Q: The target is a Cupin 2 conserved barrel domain-containing protein from Rhodobacterales.

Its sequence: MSGPTEHAGLTVDLLAELSGDTMEATIGLAGYSLRMRAIEIAPGGQIAEHDHADRPGIVTVIDGSWIEGQPSGERSFDAASLGTFRETEETVHWVYNRTEAPAIALVCDITKVE

The starting nanobody: QVQLQESGGGLVQPGGSLRLSCAASGDLSGVAIMGWYRQSPGKQRELVATINTRDGTNHVYSVKGRFTISRENAKNAWYLQMNSLKPEDTGVYYCHADRILDDQSWGQGTQVTVSS

Predicted starting complex, target first:
């Protein structure tokens, strides 16, 4: 199965970022940063289908519920259980908020800087 | 696509002020975070400040109270007001737009030099 082609109802905060200098000085990883974002999905909102070939991450739901879709099916992740999933080089996925309240996750990922 | 152009850099004495402007062209509806980064000599690009689509802001500690990010939605523009400038603020400042799914746009950069 495939996910939606457009985002809907998203608000993002960039909470913190470790620069490429910090990544290089600590673990020799120049040219990349480590980011922590909060992503809120409004009721009935969604994150469009995408991959993580260049951007590994870990996602933890901190308020409400996120439904992660993949070609193989859907999985639910709830704040009550600290629902957490990985984003690896093989990940292709999308997300729904099928509830009537905003749902928020923390997203920690490593991304190229320029 | 989003295309970004900075202006407002220059040479200023310690304690002085500058206002940087970022003009965006294209469709901003997909942009979730607008921001400013800087690159000091011999260092990699680092975050300075961000503003989101609800005007929530974040500033790194080293500039808190001295720099203020703001935006004008009607003009597709955002700004960095830089007060009480210090020599360590010297660098190339880049405006930045981040779409949610790793689509980032950068300006060409504007030089800020703080020197007596």
């Amino acid at each position: 199965m495939s996910g939606p082609t457009e985002h809907a109802g998203l608000t993002v905060d960039l909470l913190a970022e470790l620069s490429g200098d910090t990544m290089e000085a600590t673990i020799g990883l120049a040219g990349y940063s480590l980011r922590m974002r909060a992503i809120e999905i409004a009721p009935g909102g969604q994150i469009a289908e995408h991959d993580h070939a260049d951007r590994p991450g870990i996602v933890t739901v901190i308020d409400g519920s996120w439904i992660e879709g993949q070609p193989s099916g859907e999985r639910s992740f709830d704040a009550a259980s600290l629902g957490t999933f990985r984003e690896t080089e093989e990940t292709v996925h999308w997300v729904y908020n099928r509830t009537e309240a905003p749902a928020i996750a923390l997203v920690c990922d490593i991304t190229k800087v320029e | 696509q989003v295309q970004l152009q900075e202006s407002g850099g220059g040479l200023v004495q310690p304690g002085g002020s500058l206002r940087l402007s970022c003009a965006a062209s294209g469709d901003l509806s997909g942009v979730a975070i607008m921001g400013w980064y800087r690159q000091s000599p011999g260092k990699q690009r680092e975050l300075v400040a961000t503003i989101n689509t609800r005007d929530g802001t974040n500033h790194v500690y080293s500039v808190k109270g001295r720099f203020t990010i703001s935006r004008e939605n009607a003009k597709n523009a955002w700004y960095l007001q830089m007060n009480s400038l210090k020599p360590e603020d010297t660098g190339v400042y880049y405006c930045h737009a981040d779409r949610i799914l790793d689509d980032q746009s950068w300006g060409q950069g504007t030089q800020v030099t703080v020197s007596s």

A: All structures and outcomes here are computed predictions, with no experiment to confirm them.

Q: With each chain numbered sequentially, the binder's Asn52, in CDR2, hydrogen-bonds to the target's Asp13 and Val12 backbone. Does phenylalanine in place of Asn52 improve affinity?

A: No, predicted affinity drops sharply, and no reliable binding pose emerges. The bulky ring cannot make either hydrogen bond, which probably explains it. The starting nanobody remains the working design.

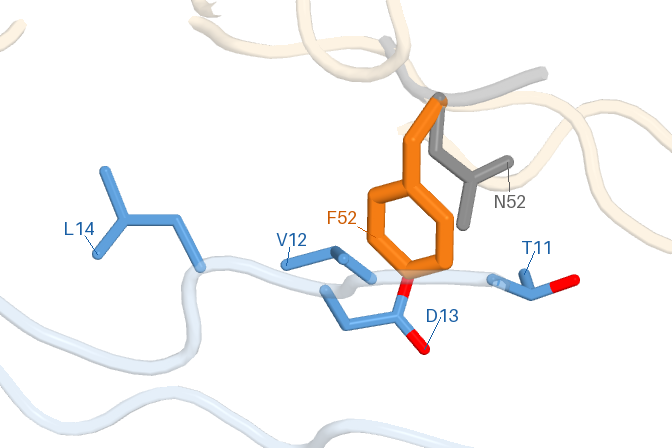
Phenylalanine (orange) in place of Asn52 (gray), overlaid on the earlier pose, with target residues Thr11 to Leu14 (blue). Only one of the repeated predictions is pictured each time, with dashes for its possible hydrogen bonds; only those that persist from model to model count as bonds in the text.

Q: Ile33, in CDR1, rests against the target's Val12 and Leu14. Briefly, what does threonine in place of Ile33 do to binding?

A: It impairs predicted binding severely, leaving the binder's placement uncertain. Threonine is likely too small and polar for this hydrophobic patch.

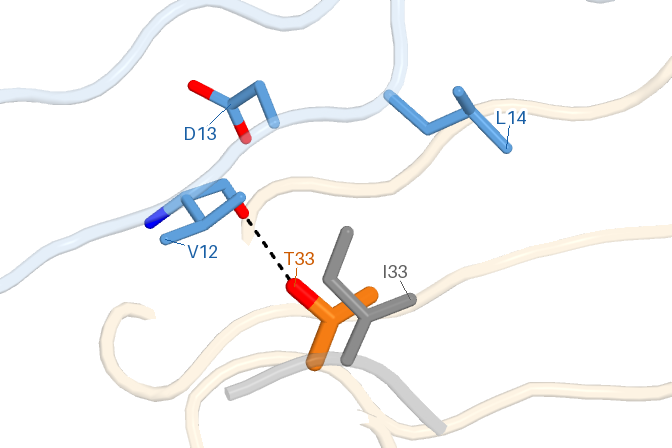
Threonine in place of Ile33, with target Val12, Asp13 and Leu14.

Q: The binder's CDR3 meets target His7, Ala48 and His50 through Leu101, and forms a salt bridge to target Arg55 through Asp102. Determine whether binding rises with valine in place of Ile33, isoleucine in place of Leu101 and glutamate in place of Asp102.

A: No, it is predicted to fall. Val33 loses target Leu14, Ile101 loses target Ala48, and Glu102 finds no lasting partner. The binder's Gln44 also loses a hydrogen bond to target Asp21. Conservative changes can still cost contacts, though none can be blamed individually here.

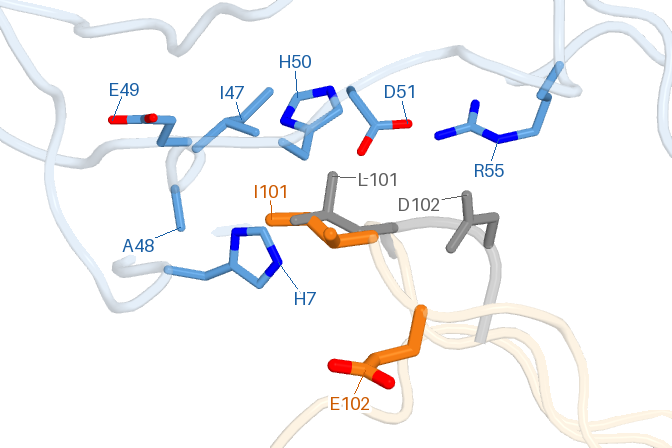
Isoleucine in place of Leu101 and glutamate in place of Asp102, near target His7, Ala48, His50 and Arg55.

Q: Does phenylalanine in place of Ile33, against target Val12 and Leu14, improve affinity?

A: No, modelled affinity drops. The ring touches both residues, so the contacts alone don't explain it; its shape may fit less well.

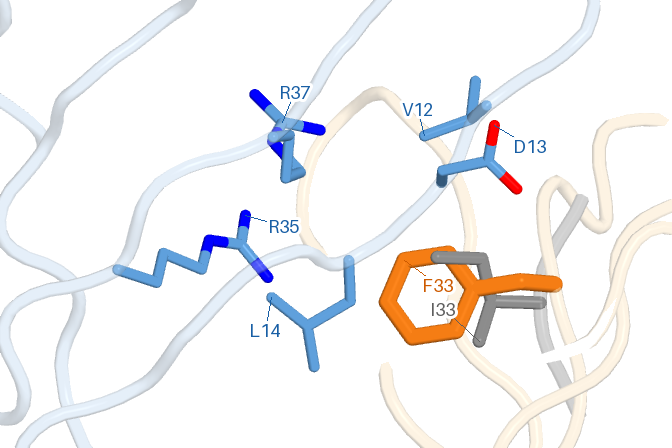
Phenylalanine in place of Ile33, near target Val12, Leu14, Arg35 and Arg37.

Q: The binder's Ala32 touches target Val12, while its Ile100 touches target His7, Leu10 and Val12 and hydrogen-bonds through its backbone to target Arg37. What comes of valine in place of Ala32, leucine in place of Ile100 and proline in place of Leu101?

A: Little effect on predicted binding. Val32 keeps target Val12, Leu100 touches target His7 and Leu10 with its backbone bond now going to His7, and Pro101 retains only target His50. This stretch of CDR3 seems to tolerate some rearrangement, but the changes are not kept.

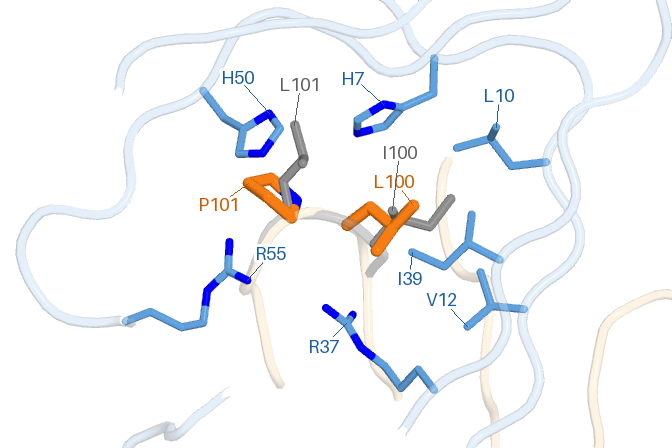
Leucine in place of Ile100 and proline in place of Leu101, near target His7, Leu10 and His50.

Q: Asp98, in CDR3, forms a salt bridge with target Arg35. Determine whether binding rises with proline in place of Asp98.

A: No, predicted binding falls steeply, with no dependable pose. Proline removes the charge and constrains the backbone, and either could be responsible.

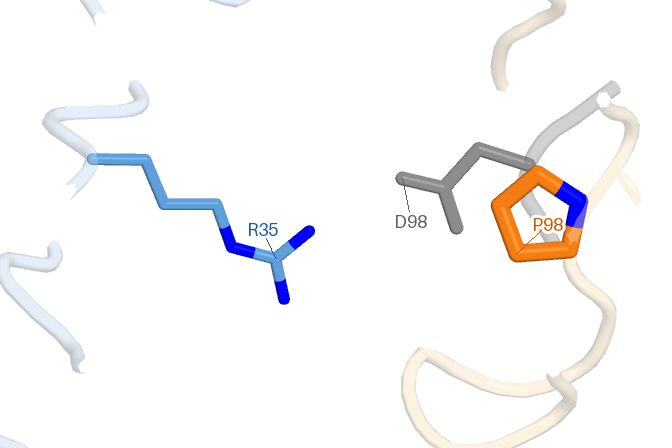
Proline in place of Asp98, with target Arg35.

Q: Does threonine in place of Ile100, which lies against target His7, Leu10 and Val12, improve affinity?

A: No, computed affinity is steady, and the working design stands. Thr100 touches only target His7, but the binder's Asp102 gains a salt bridge to target Arg35, which may offset the loss.

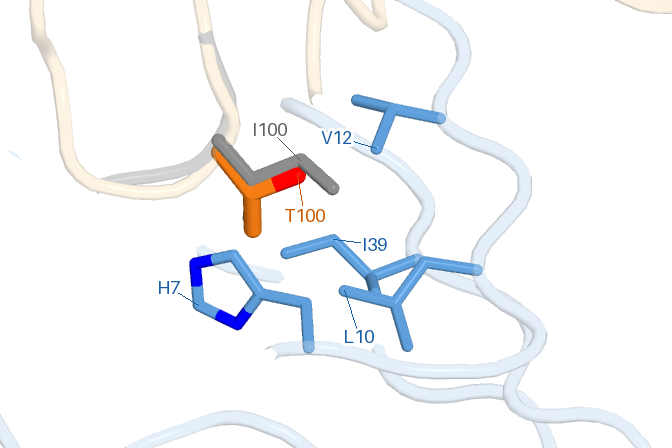
Threonine in place of Ile100, with target His7, Leu10, Val12 and Ile39.

Q: Gln104, in CDR3, only grazes the target's Thr111 and Lys112. Briefly, arginine in place of Gln104?

A: It improves predicted binding, so Arg104 joins the working design. It forms a salt bridge with target Glu17. That pairing apparently outweighs both the nearby positive charge of target Arg35 and a lost hydrogen bond between binder Gln44 and target Asp21.

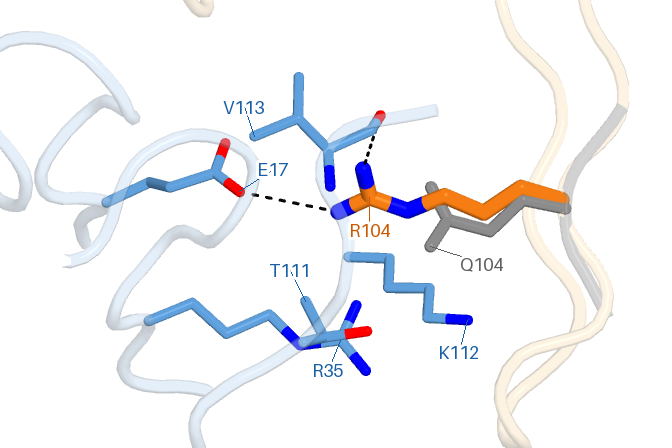
Arginine in place of Gln104, near target Glu17, Arg35, Thr111 and Lys112.

Q: The binder's Leu101 now sits against target His7 and His50. Determine whether binding rises with tryptophan in its place.

A: No, it falls in the prediction. Tryptophan reaches the same two histidines, so the cause is unclear, though its bulk may be awkward there.

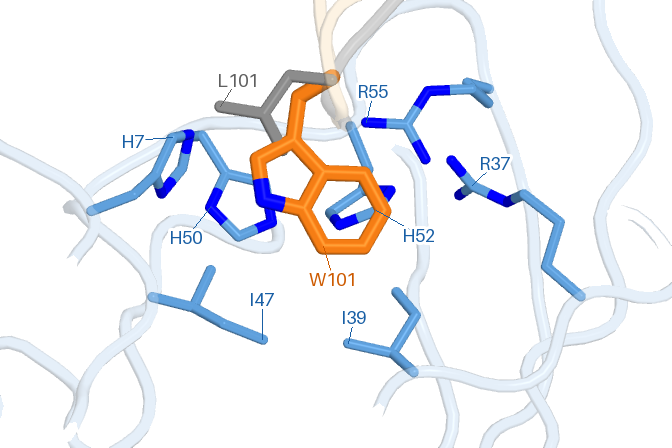
Tryptophan in place of Leu101, near target His7, His50 and Arg55.

Q: Does tryptophan in place of Arg104, the partner of target Glu17, improve affinity?

A: No, expected affinity drops greatly, and the complex cannot be modelled with confidence. A large neutral ring cannot form the salt bridge, which supports the idea that arginine's charge matters.

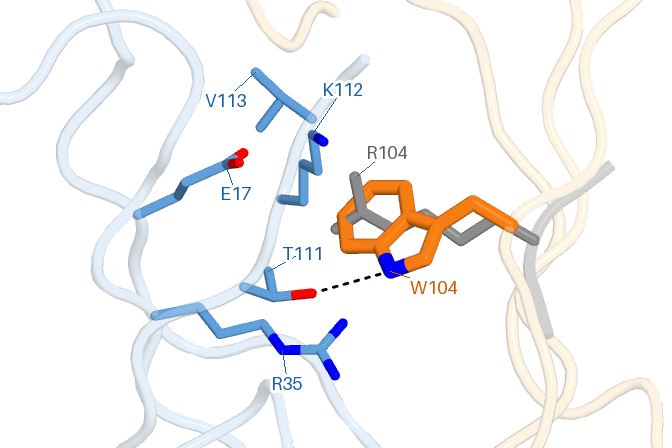
Tryptophan in place of Arg104, near target Glu17 and Arg35.

Q: This trial returns to the target's Val12 and Leu14. What does tryptophan in place of Ile33 do?

A: It impairs predicted binding badly, although both contacts persist and binder Gln44 picks up target Ala30. With phenylalanine also unfavorable, the patch appears to prefer a moderately sized aliphatic side chain to a ring.

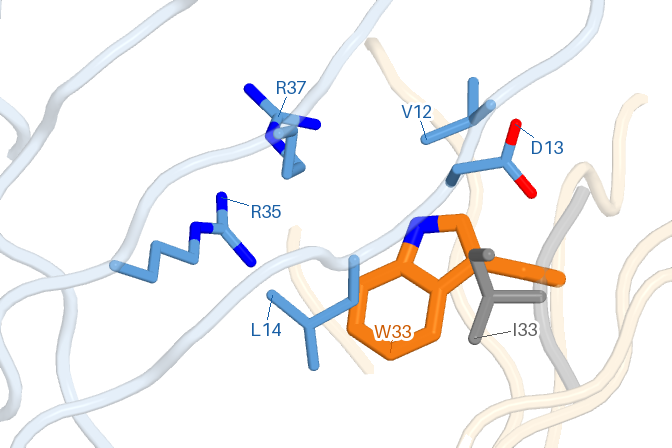
Tryptophan in place of Ile33, near target Val12, Leu14, Arg35 and Arg37.

Q: Arg54, in CDR2, lies against target Thr11, hydrogen-bonds to it and forms a salt bridge with target Glu40. Determine whether binding rises with tyrosine in place of Arg54.

A: No, modelled binding falls. Tyrosine still leans on target Thr11, but both polar interactions disappear, which is the likely cost.

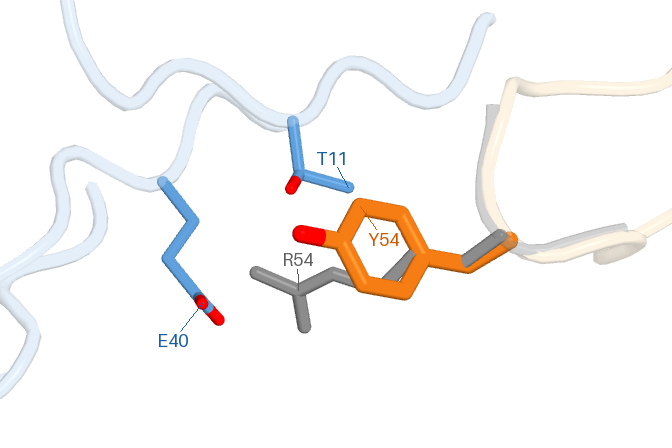
Tyrosine in place of Arg54, with target Thr11 and Glu40.

Q: Does leucine in place of Asn52, the hydrogen-bonding partner of target Val12 and Asp13, improve affinity?

A: No, predicted affinity drops sharply, without a trustworthy pose. Leucine is close to asparagine in size yet fares like phenylalanine, pointing to lost hydrogen bonds more than bulk.

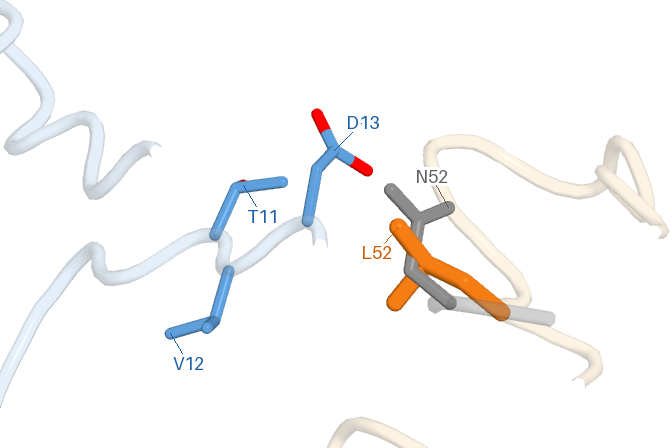
Leucine in place of Asn52, with target Thr11, Val12 and Asp13.

Q: Thr50, in CDR2, touches target Leu14. Briefly, methionine in place of Thr50?

A: It impairs computed binding. Methionine meets the same leucine and gains no partner, so its longer, more flexible chain may be a liability.

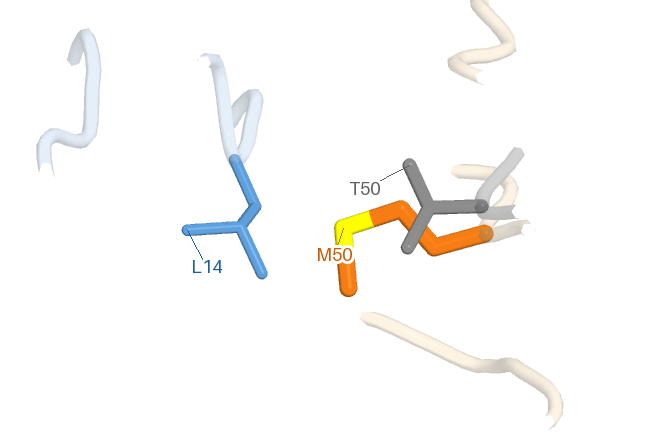
Methionine in place of Thr50, with target Leu14.

Q: In the working design, Ile100 touches target Leu10 and Val12, and its backbone bonds to target Arg37. Determine whether binding rises with leucine in place of Ile100 alone.

A: No, predicted binding stays flat, and isoleucine is retained. Leucine touches target His7 and Val12, while the backbone bond and the bridge from binder Arg104 to target Glu17 are lost. The contacts don't explain why that costs so little.

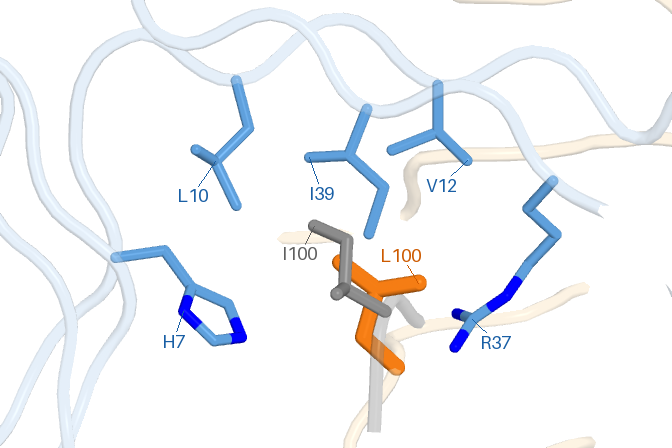
Leucine in place of Ile100, near target His7, Leu10, Val12 and Arg37.

Q: Gly56, in CDR2, has no consistent contact with the target. Does arginine in place of Gly56 improve affinity?

A: Yes, predicted affinity improves, and Arg56 is carried forward. It forms a salt bridge with target Asp13, probably helping by reaching a charge that glycine had no side chain to engage.

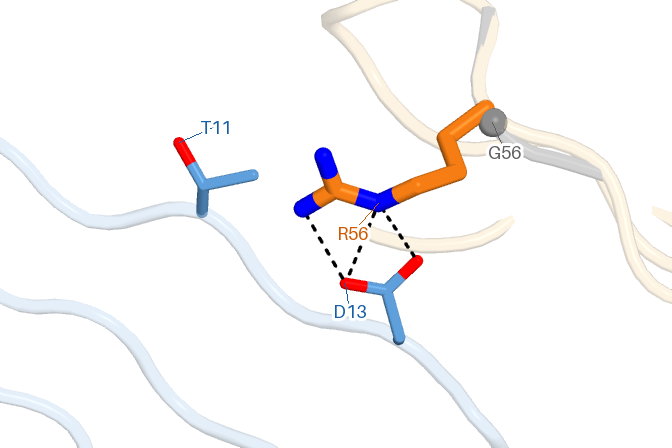
Arginine in place of Gly56, with target Thr11 and Asp13.

Q: The binder's Thr50 touches target Leu14, its Arg54 engages target Thr11 and Glu40, and its Asn58 skims target Asp13 to Leu15. What comes of methionine in place of Thr50, histidine in place of Arg54 and aspartate in place of Asn58?

A: Together they impair predicted binding heavily. Met50 keeps target Leu14, Asp58 only brushes it, and His54 holds target Thr11 but loses the bridge to Glu40. Methionine was unfavorable alone, and a less positive CDR2 may suit this acidic area poorly, but the contributions can't be separated.

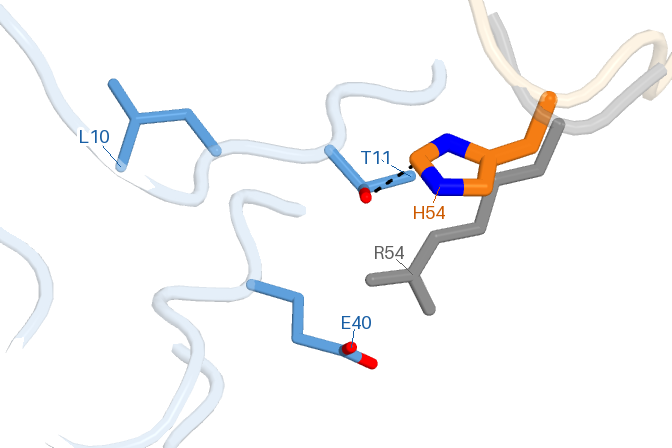
Histidine in place of Arg54, with target Leu10, Thr11 and Glu40.

Q: The binder's Thr50 still touches target Leu14, but its Asp98 now hardly reaches target Arg35 and its Asp102 has no regular partner. Determine whether binding rises with valine in place of Thr50, glutamate in place of Asp98 and isoleucine in place of Asp102.

A: Yes, it is predicted to rise, and all three enter the working design. Val50 keeps target Leu14, Glu98 forms a salt bridge with target Arg35, and Ile102 nestles against target Arg37, Arg55 and Thr111. Binder Asn58 also gains a hydrogen bond to the target's Leu15 backbone, and binder Ile100 reaches target Ile39 and Ile47. Glutamate's longer reach and the extra packing are plausible reasons, though no change is isolated.

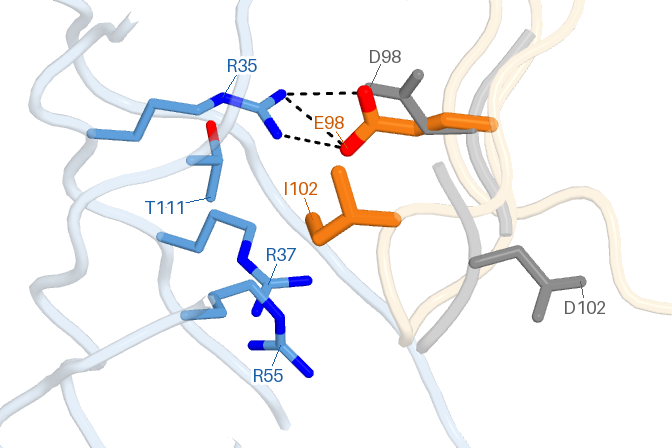
Isoleucine in place of Asp102 and glutamate in place of Asp98, with target Arg35, Arg37, Arg55 and Thr111.

Q: Does histidine in place of Leu101, against target His7 and His50, improve affinity?

A: No, modelled affinity is steady, so leucine stays. Histidine keeps both contacts and hydrogen-bonds to target His50. The binder's Arg45 and Trp106 also meet target Glu114, and its Arg104 bonds to the target's Lys112 backbone. Added contacts need not bring a predicted gain.

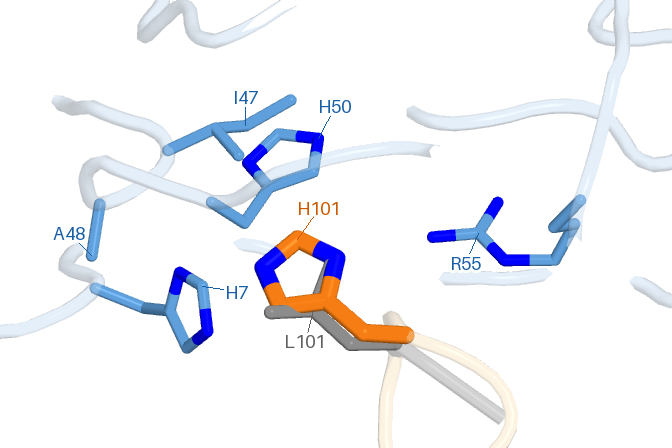
Histidine in place of Leu101, near target His7, Ile47 and His50.

Q: Which design is best overall?

A: The working design, carrying Val50, Arg56, Glu98, Ile102 and Arg104. It is predicted to bind far better than the starting nanobody, with a confidently modelled interface.

Its sequence: QVQLQESGGGLVQPGGSLRLSCAASGDLSGVAIMGWYRQSPGKQRELVAVINTRDRTNHVYSVKGRFTISRENAKNAWYLQMNSLKPEDTGVYYCHAERILIDRSWGQGTQVTVSS

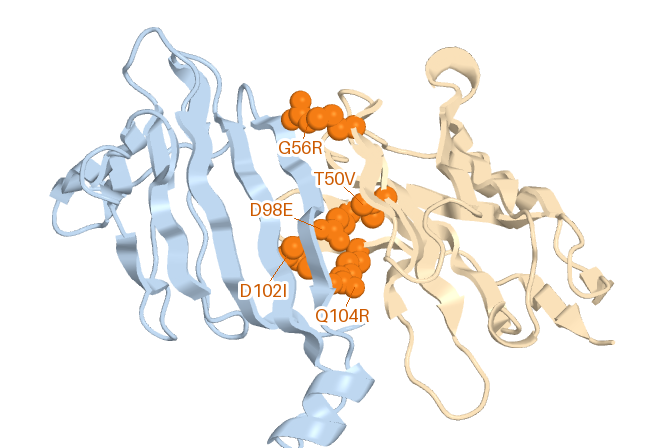
The final complex, with the target pale blue, the binder pale orange and the changed side chains as orange spheres.

Q: What does this target want from a binder?

A: The predictions favor a close match to the target strand from Thr11 to Leu14. On the binder, that means hydrogen-bonding asparagine at 52, aliphatic isoleucine at 33 and a compact side chain such as valine or threonine at 50.

They also favor complementary charges: binder arginines at 54, 56 and 104 facing target Glu40, Asp13 and Glu17, respectively, and an acidic residue at 98 facing target Arg35. Hydrophobic isoleucine suits binder position 102, at least alongside Val50 and Glu98, while positions 100 and 101 are more forgiving.

They disfavor hydrophobic replacements at binder position 52, rings or threonine at 33, methionine at 50, proline at 98, tryptophan at 101, and trading the arginines at 54 or 104 for aromatic side chains.